Student: The target is subtilisin inhibitor 1 from Pentapetalae, possibly a single domain of it: MAENQETKLSQQHPPESNPSLLPSAKTTWPELVGLTAEEAERKIKEDFPRAEIQVILPDCFVTMDFKQDRVRLYVDGFGKVARIPRIG

The starting binder is a nanobody: QVQLQESGGGLVQAGSSLRLACAATGSISSIYSMGWYRQAPGKQRGMVAIITSDGSTVYADSVKGRFTISRDNAKNTVYLQMNSLKPEDTATYYCHAGTDEPVGGMMRWKTYWGQGTQVTVSS

How does it sit?

Tutor: The structures and outcomes here all come from computation, not measurement. Numbering is sequential along each chain, without an antibody scheme.

The binder's CDR3 runs along target residues 59 to 64, pairing backbone to backbone through Met107 and Trp109. Its Asp100 and Arg108 form salt bridges with target Arg83 and Asp59, respectively. CDR1 lies against target Arg83, CDR2 against Val33 and Ile84, and the framework reaches Val33, Asp76 and Phe78. Each step is compared with the reference, the best design so far.

Student: What happens with Tyr32 to Trp and Trp109 to Phe?

Tutor: Together they are computed to be unfavorable. In CDR1, either ring at 32 rests on target Arg83. Phe109 keeps the backbone pairing and reaches target Leu57 and Pro58, but loses Ala82 and the hydrogen bond to Val75's backbone. Phenylalanine lacks tryptophan's ring NH, which may matter.

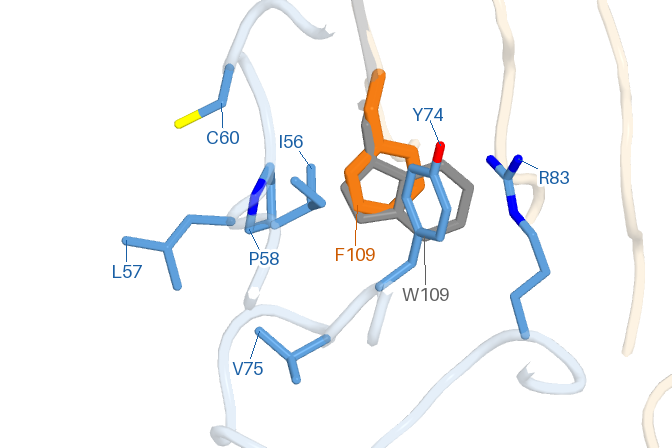
Trp109 to Phe near target Ile56, Tyr74 and Val75, with the old side chain gray, the new one orange and target residues blue. The close-ups each come from a single predicted structure, whose polar contacts are dashed; the text goes by what most predictions agree on, which may be fewer bonds.

Student: And Val58 to Tyr with Trp109 to Leu?

Tutor: The modelled interface deteriorates. In CDR2, Tyr58 trades target Val33 and Ile84 for Pro30. Leu109 retains target Tyr74 and gains Val62, but gives up Ile56, Ala82, Arg83 and the hydrogen bonds to Asp59 and Val75. Either replacement could be responsible.

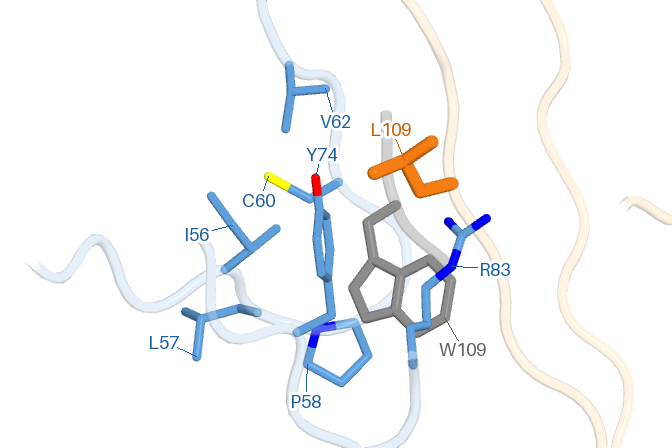
Trp109 to Leu among target Ile56, Val62, Tyr74 and Arg83.

Student: What about Met107 to Tyr and Lys110 to Arg, both in CDR3?

Tutor: They are expected to enhance affinity, and this becomes the reference. Tyr107 keeps methionine's backbone bond to target Val62 and its contact with Met64. Lys110 only grazes target Asp59, whereas Arg110 forms a salt bridge with it. That charge pairing is a plausible cause, though tyrosine may contribute.

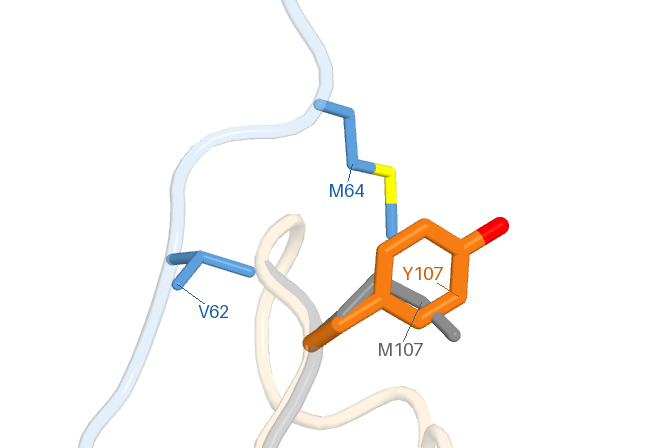
Met107 to Tyr beside target Val62 and Met64.

Student: Suppose we take Tyr32 to Pro and Trp109 to Arg.

Tutor: The predicted effect is strongly negative. Pro32 hardly reaches target Arg83, although binder Ser33 and Thr99 now engage it. Arg109 preserves the backbone pairing but loses target Ile56, Val75 and Ala82, and brings a positive charge close to Arg83. Repulsion and lost packing probably both cost something.

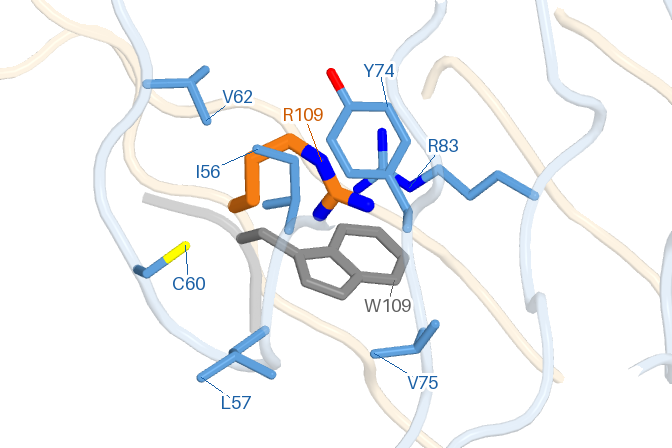
Trp109 to Arg near target Val62, Tyr74 and Arg83.

Student: How do Ser53 to Asn and Tyr107 to Leu fare?

Tutor: The modelled interface improves, so both join the reference. Position 53, in CDR2, has no lasting contact before or after. Leu107, like tyrosine, bonds to target Val62 through its backbone and leans on Met64. Leucine suits a greasy neighbor, but these unchanged contacts don't explain the gain.

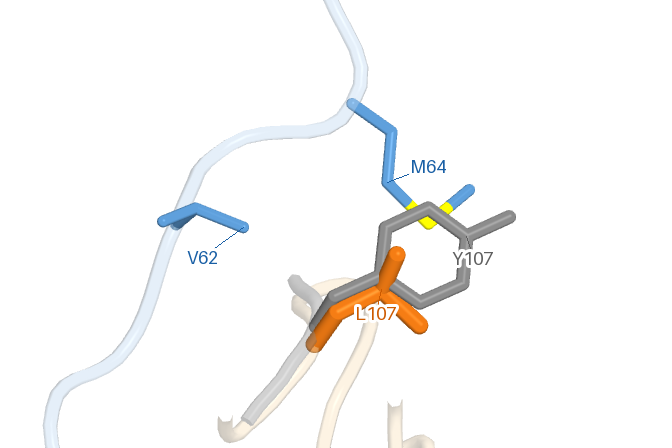
Tyr107 to Leu beside target Val62 and Met64.

Student: And Met106 to Leu alone?

Tutor: The predicted effect is about neutral, so Met106 stays. Both side chains lie against target Phe61, Val62 and Thr63, suggesting that this CDR3 position needs nonpolar bulk more than methionine in particular.

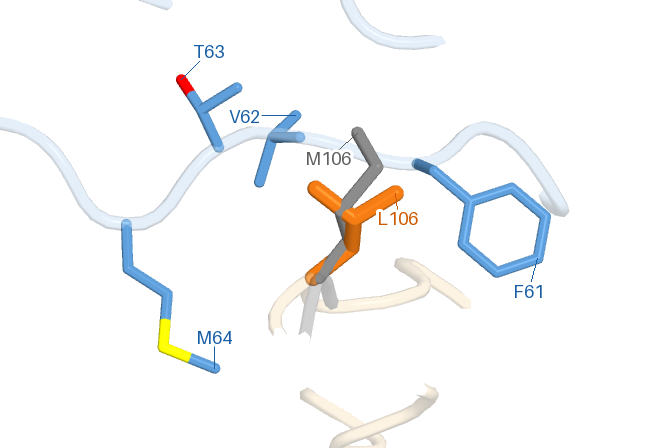
Met106 to Leu against target Phe61, Val62 and Thr63.

Student: What of Val103 to Pro with Trp109 to Met?

Tutor: That is computed to be highly unfavorable. No reliable binding arrangement emerges, so the new contacts can't be described. The pair removes the valine that meets target Phe61 and the broadly packed tryptophan. Proline might also distort CDR3, but the effects can't be separated.

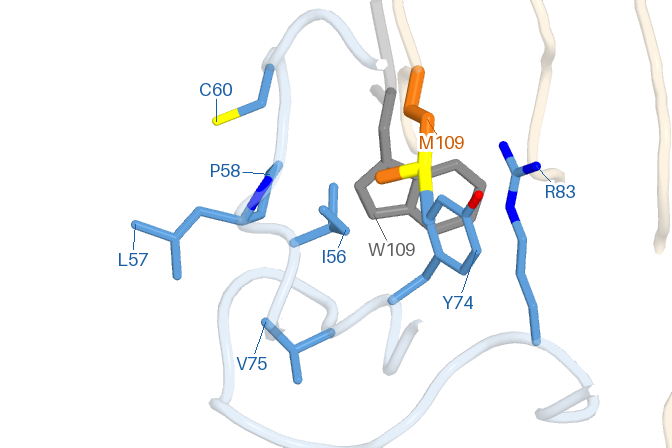
Trp109 to Met, with target Ile56, Tyr74 and Arg83.

Student: What does Ser33 to Thr do in CDR1?

Tutor: It is expected to enhance affinity and is carried forward. Serine just brushes target Ala82, while threonine brushes Arg83 too. Its extra methyl may fill a little space or steady the loop, though such faint contacts explain little.

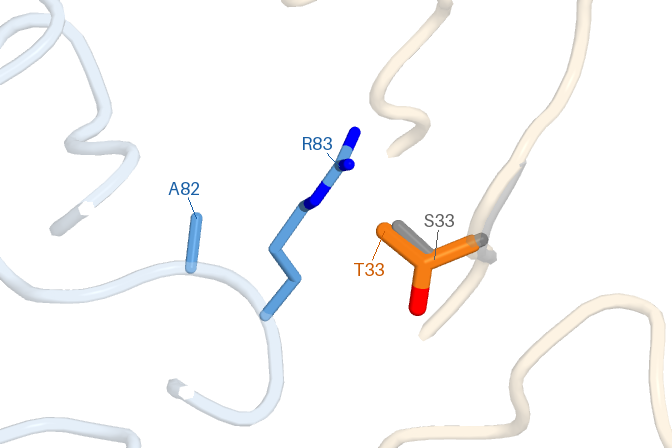
Ser33 to Thr near target Ala82 and Arg83.

Student: Now Arg108 to Phe and Thr111 to Ser, in CDR3?

Tutor: The modelled interface deteriorates. Phe108 adds target Cys60 to arginine's contacts with Asp59 and Phe61, but removes a positive charge beside that aspartate. Thr111 sits against target Asp76, while serine only skims it and its surroundings. Binder Arg110 also loses its packing on Asp59. The cost may come from either position.

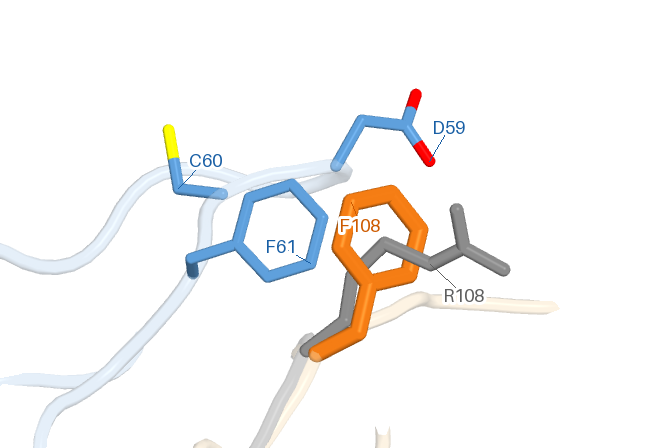
Arg108 to Phe beside target Asp59, Cys60 and Phe61.

Student: How about Asp100 to Glu?

Tutor: Predicted affinity is essentially unchanged, and Asp100 remains. Both acids form the salt bridge from CDR3 to target Arg83, so the extra length is apparently accommodated without benefit.

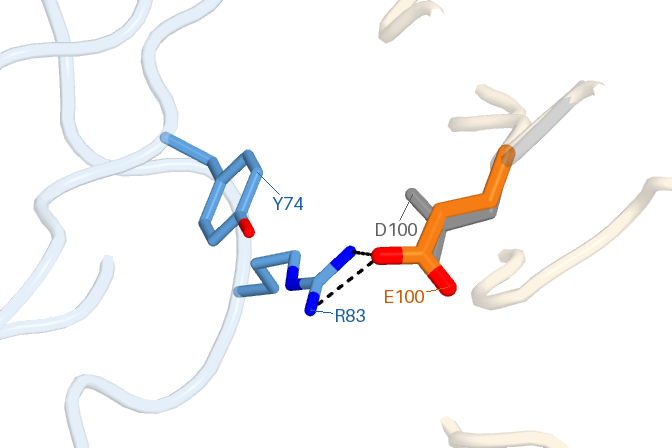
Asp100 to Glu near target Tyr74 and Arg83.

Student: And Tyr32 to Asn with Arg110 to Lys?

Tutor: The modelled interface holds level, and the reference stands. Asn32 still rests on target Arg83. Lys110 gives up arginine's packing on target Asp59 but this time makes the salt bridge, so either positive side chain seems able to serve here.

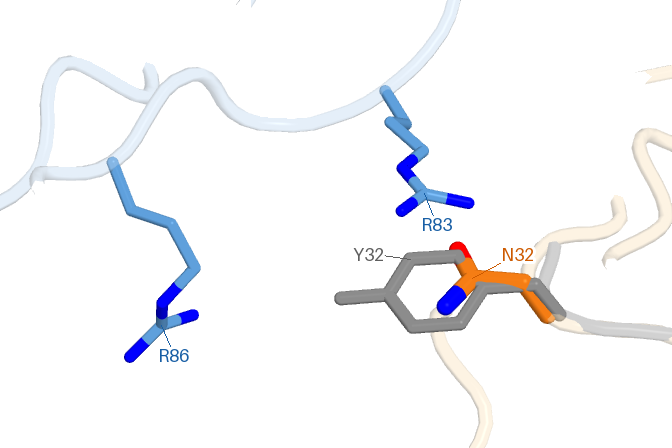
Tyr32 to Asn near target Arg83 and Arg86.

Student: What if Tyr32 to Asn comes with Asp100 to Asn?

Tutor: The pair is computed to be roughly neutral, and neither is kept. Asn32 again meets target Arg83, and Asn100 turns the salt bridge with it into a hydrogen bond. Binder Thr52 also gains target Ile84. An uncharged polar partner for Arg83 appears adequate, at least in this combination.

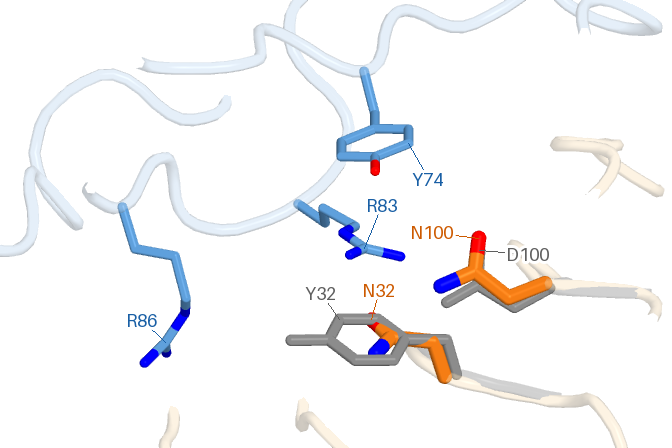
Asp100 to Asn and Tyr32 to Asn around target Tyr74, Arg83 and Arg86.

Student: Then Tyr32 to Trp with Arg108 to Lys?

Tutor: These are expected to reduce affinity. Trp32 stays on target Arg83, and Lys108 on Asp59 and Phe61, while binder Arg110 loses its packing on Asp59. Since the charge survives, arginine's shape may matter, or tryptophan may be too bulky. The contacts don't settle it.

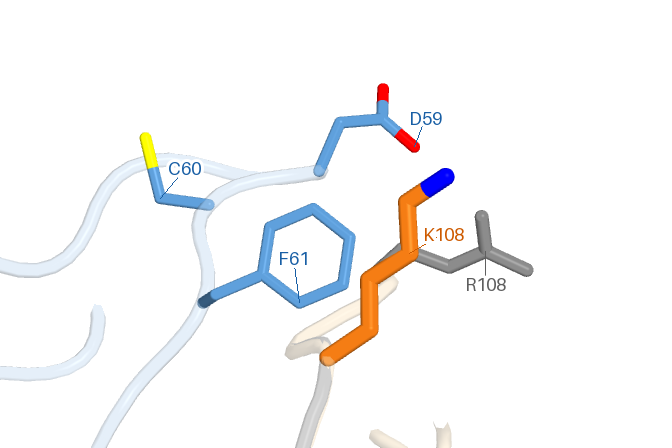
Arg108 to Lys beside target Asp59, Cys60 and Phe61.

Student: What comes of Thr33 to Asn and Arg110 to Leu?

Tutor: The predicted effect is negative. Asn33 turns a faint touch into a hydrogen bond with the backbone of target Ala82. Leu110 still lies on target Asp59 but cannot form a salt bridge, which binder Arg108 supplies instead. Those new bonds may not repay putting a nonpolar group beside an acid, though Asn33 could also be costly.

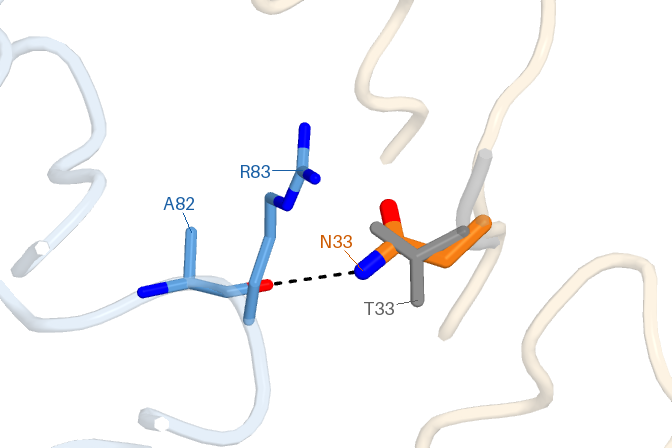
Thr33 to Asn near target Ala82 and Arg83.

Student: And Val58 to Tyr with Thr111 to Lys?

Tutor: That combination is computed to be unfavorable. Tyr58 keeps target Val33 and gains Gly34 but loses Pro30 and Ile84, while binder Met47 and Ile50 come off Val33. Lys111 contacts target Asp76, as threonine does, without a salt bridge. Although binder Tyr37 gains target Asp76 and Phe78, the larger ring may unsettle the nonpolar cluster.

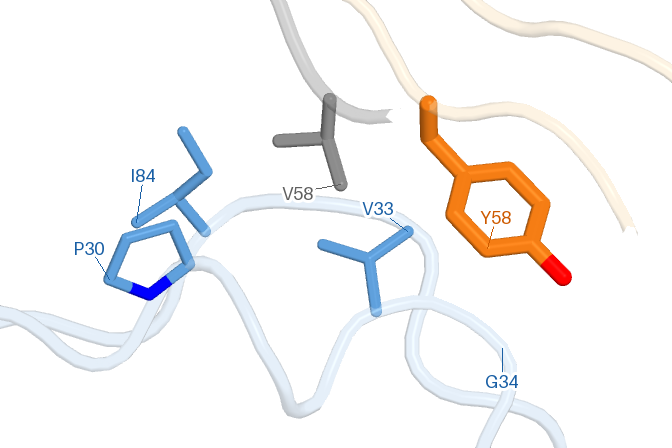
Val58 to Tyr among target Pro30, Val33, Gly34 and Ile84.

Student: What about Ile50 to Gln in CDR2?

Tutor: Expected affinity hardly moves, so Ile50 is retained. Packing against target Val33 gives way to a hydrogen bond with Ala82's backbone, apparently an even trade.

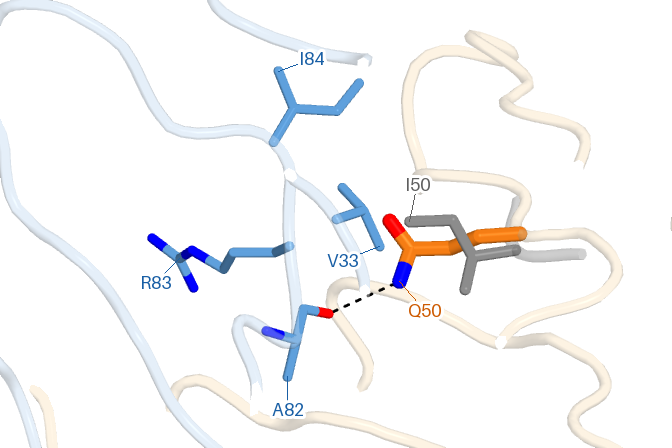
Ile50 to Gln near target Val33 and Ala82.

Student: And Trp109 to Leu by itself?

Tutor: The modelled interface deteriorates, and here one replacement accounts for it. Leucine keeps the backbone pairing, stays on target Tyr74 and gains Val62, but loses Ile56, Ala82, Arg83 and the bond to Val75. Binder Arg108 and Arg110 also stop packing on target Asp59, and new contacts elsewhere don't compensate. Tryptophan's broad ring and NH probably anchor the loop.

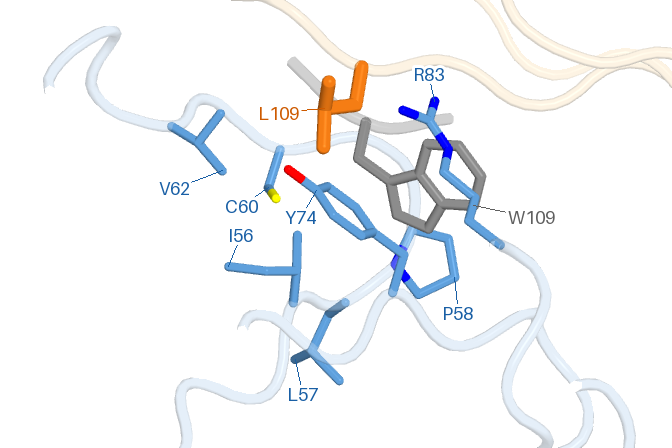
Trp109 to Leu among target Ile56, Val62, Tyr74 and Arg83.

Student: Which design is best overall?

Tutor: The reference carrying Ser33 to Thr, Ser53 to Asn, Met107 to Leu and Lys110 to Arg. Its interface is confidently modelled and computed to be far more favorable than the starting one: QVQLQESGGGLVQAGSSLRLACAATGSISSIYTMGWYRQAPGKQRGMVAIITNDGSTVYADSVKGRFTISRDNAKNTVYLQMNSLKPEDTATYYCHAGTDEPVGGMLRWRTYWGQGTQVTVSS

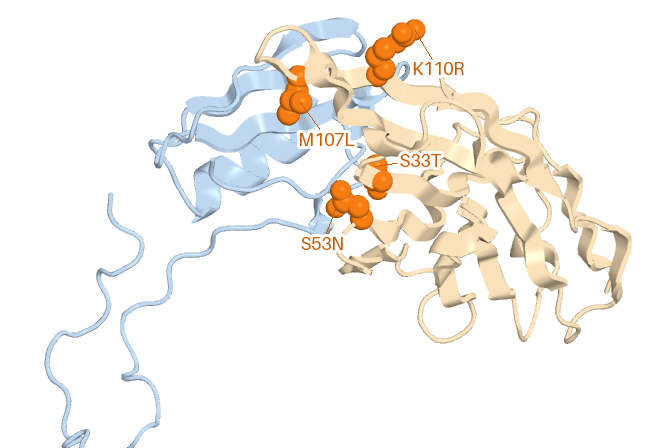
The final complex, with the target pale blue, the binder pale orange and side chains differing from the start as orange spheres.

Student: So what does this target want from a binder?

Tutor: The predictions favor a CDR3 that pairs with the backbone of target Asp59, Cys60 and Val62, with Trp109 spread across Ile56, Tyr74, Ala82 and Arg83. They favor nonpolar side chains at binder 103, 106 and 107 along target residues 61 to 64, and Arg108 plus a positive residue at 110 beside target Asp59. Target Arg83 accepts an acid or amide at binder 100, and tyrosine or asparagine at 32. Threonine is preferred to serine at binder 33, while compact Val58 suits the patch around target Val33 and Thr111 suits Asp76.

Above all, they argue against replacing Trp109, particularly with a positive charge near target Arg83. Designs with tryptophan or proline at 32, tyrosine at 58, proline at 103, leucine at 110 or replacements at 108 or 111 are also disfavored, though each of these appears only alongside another replacement.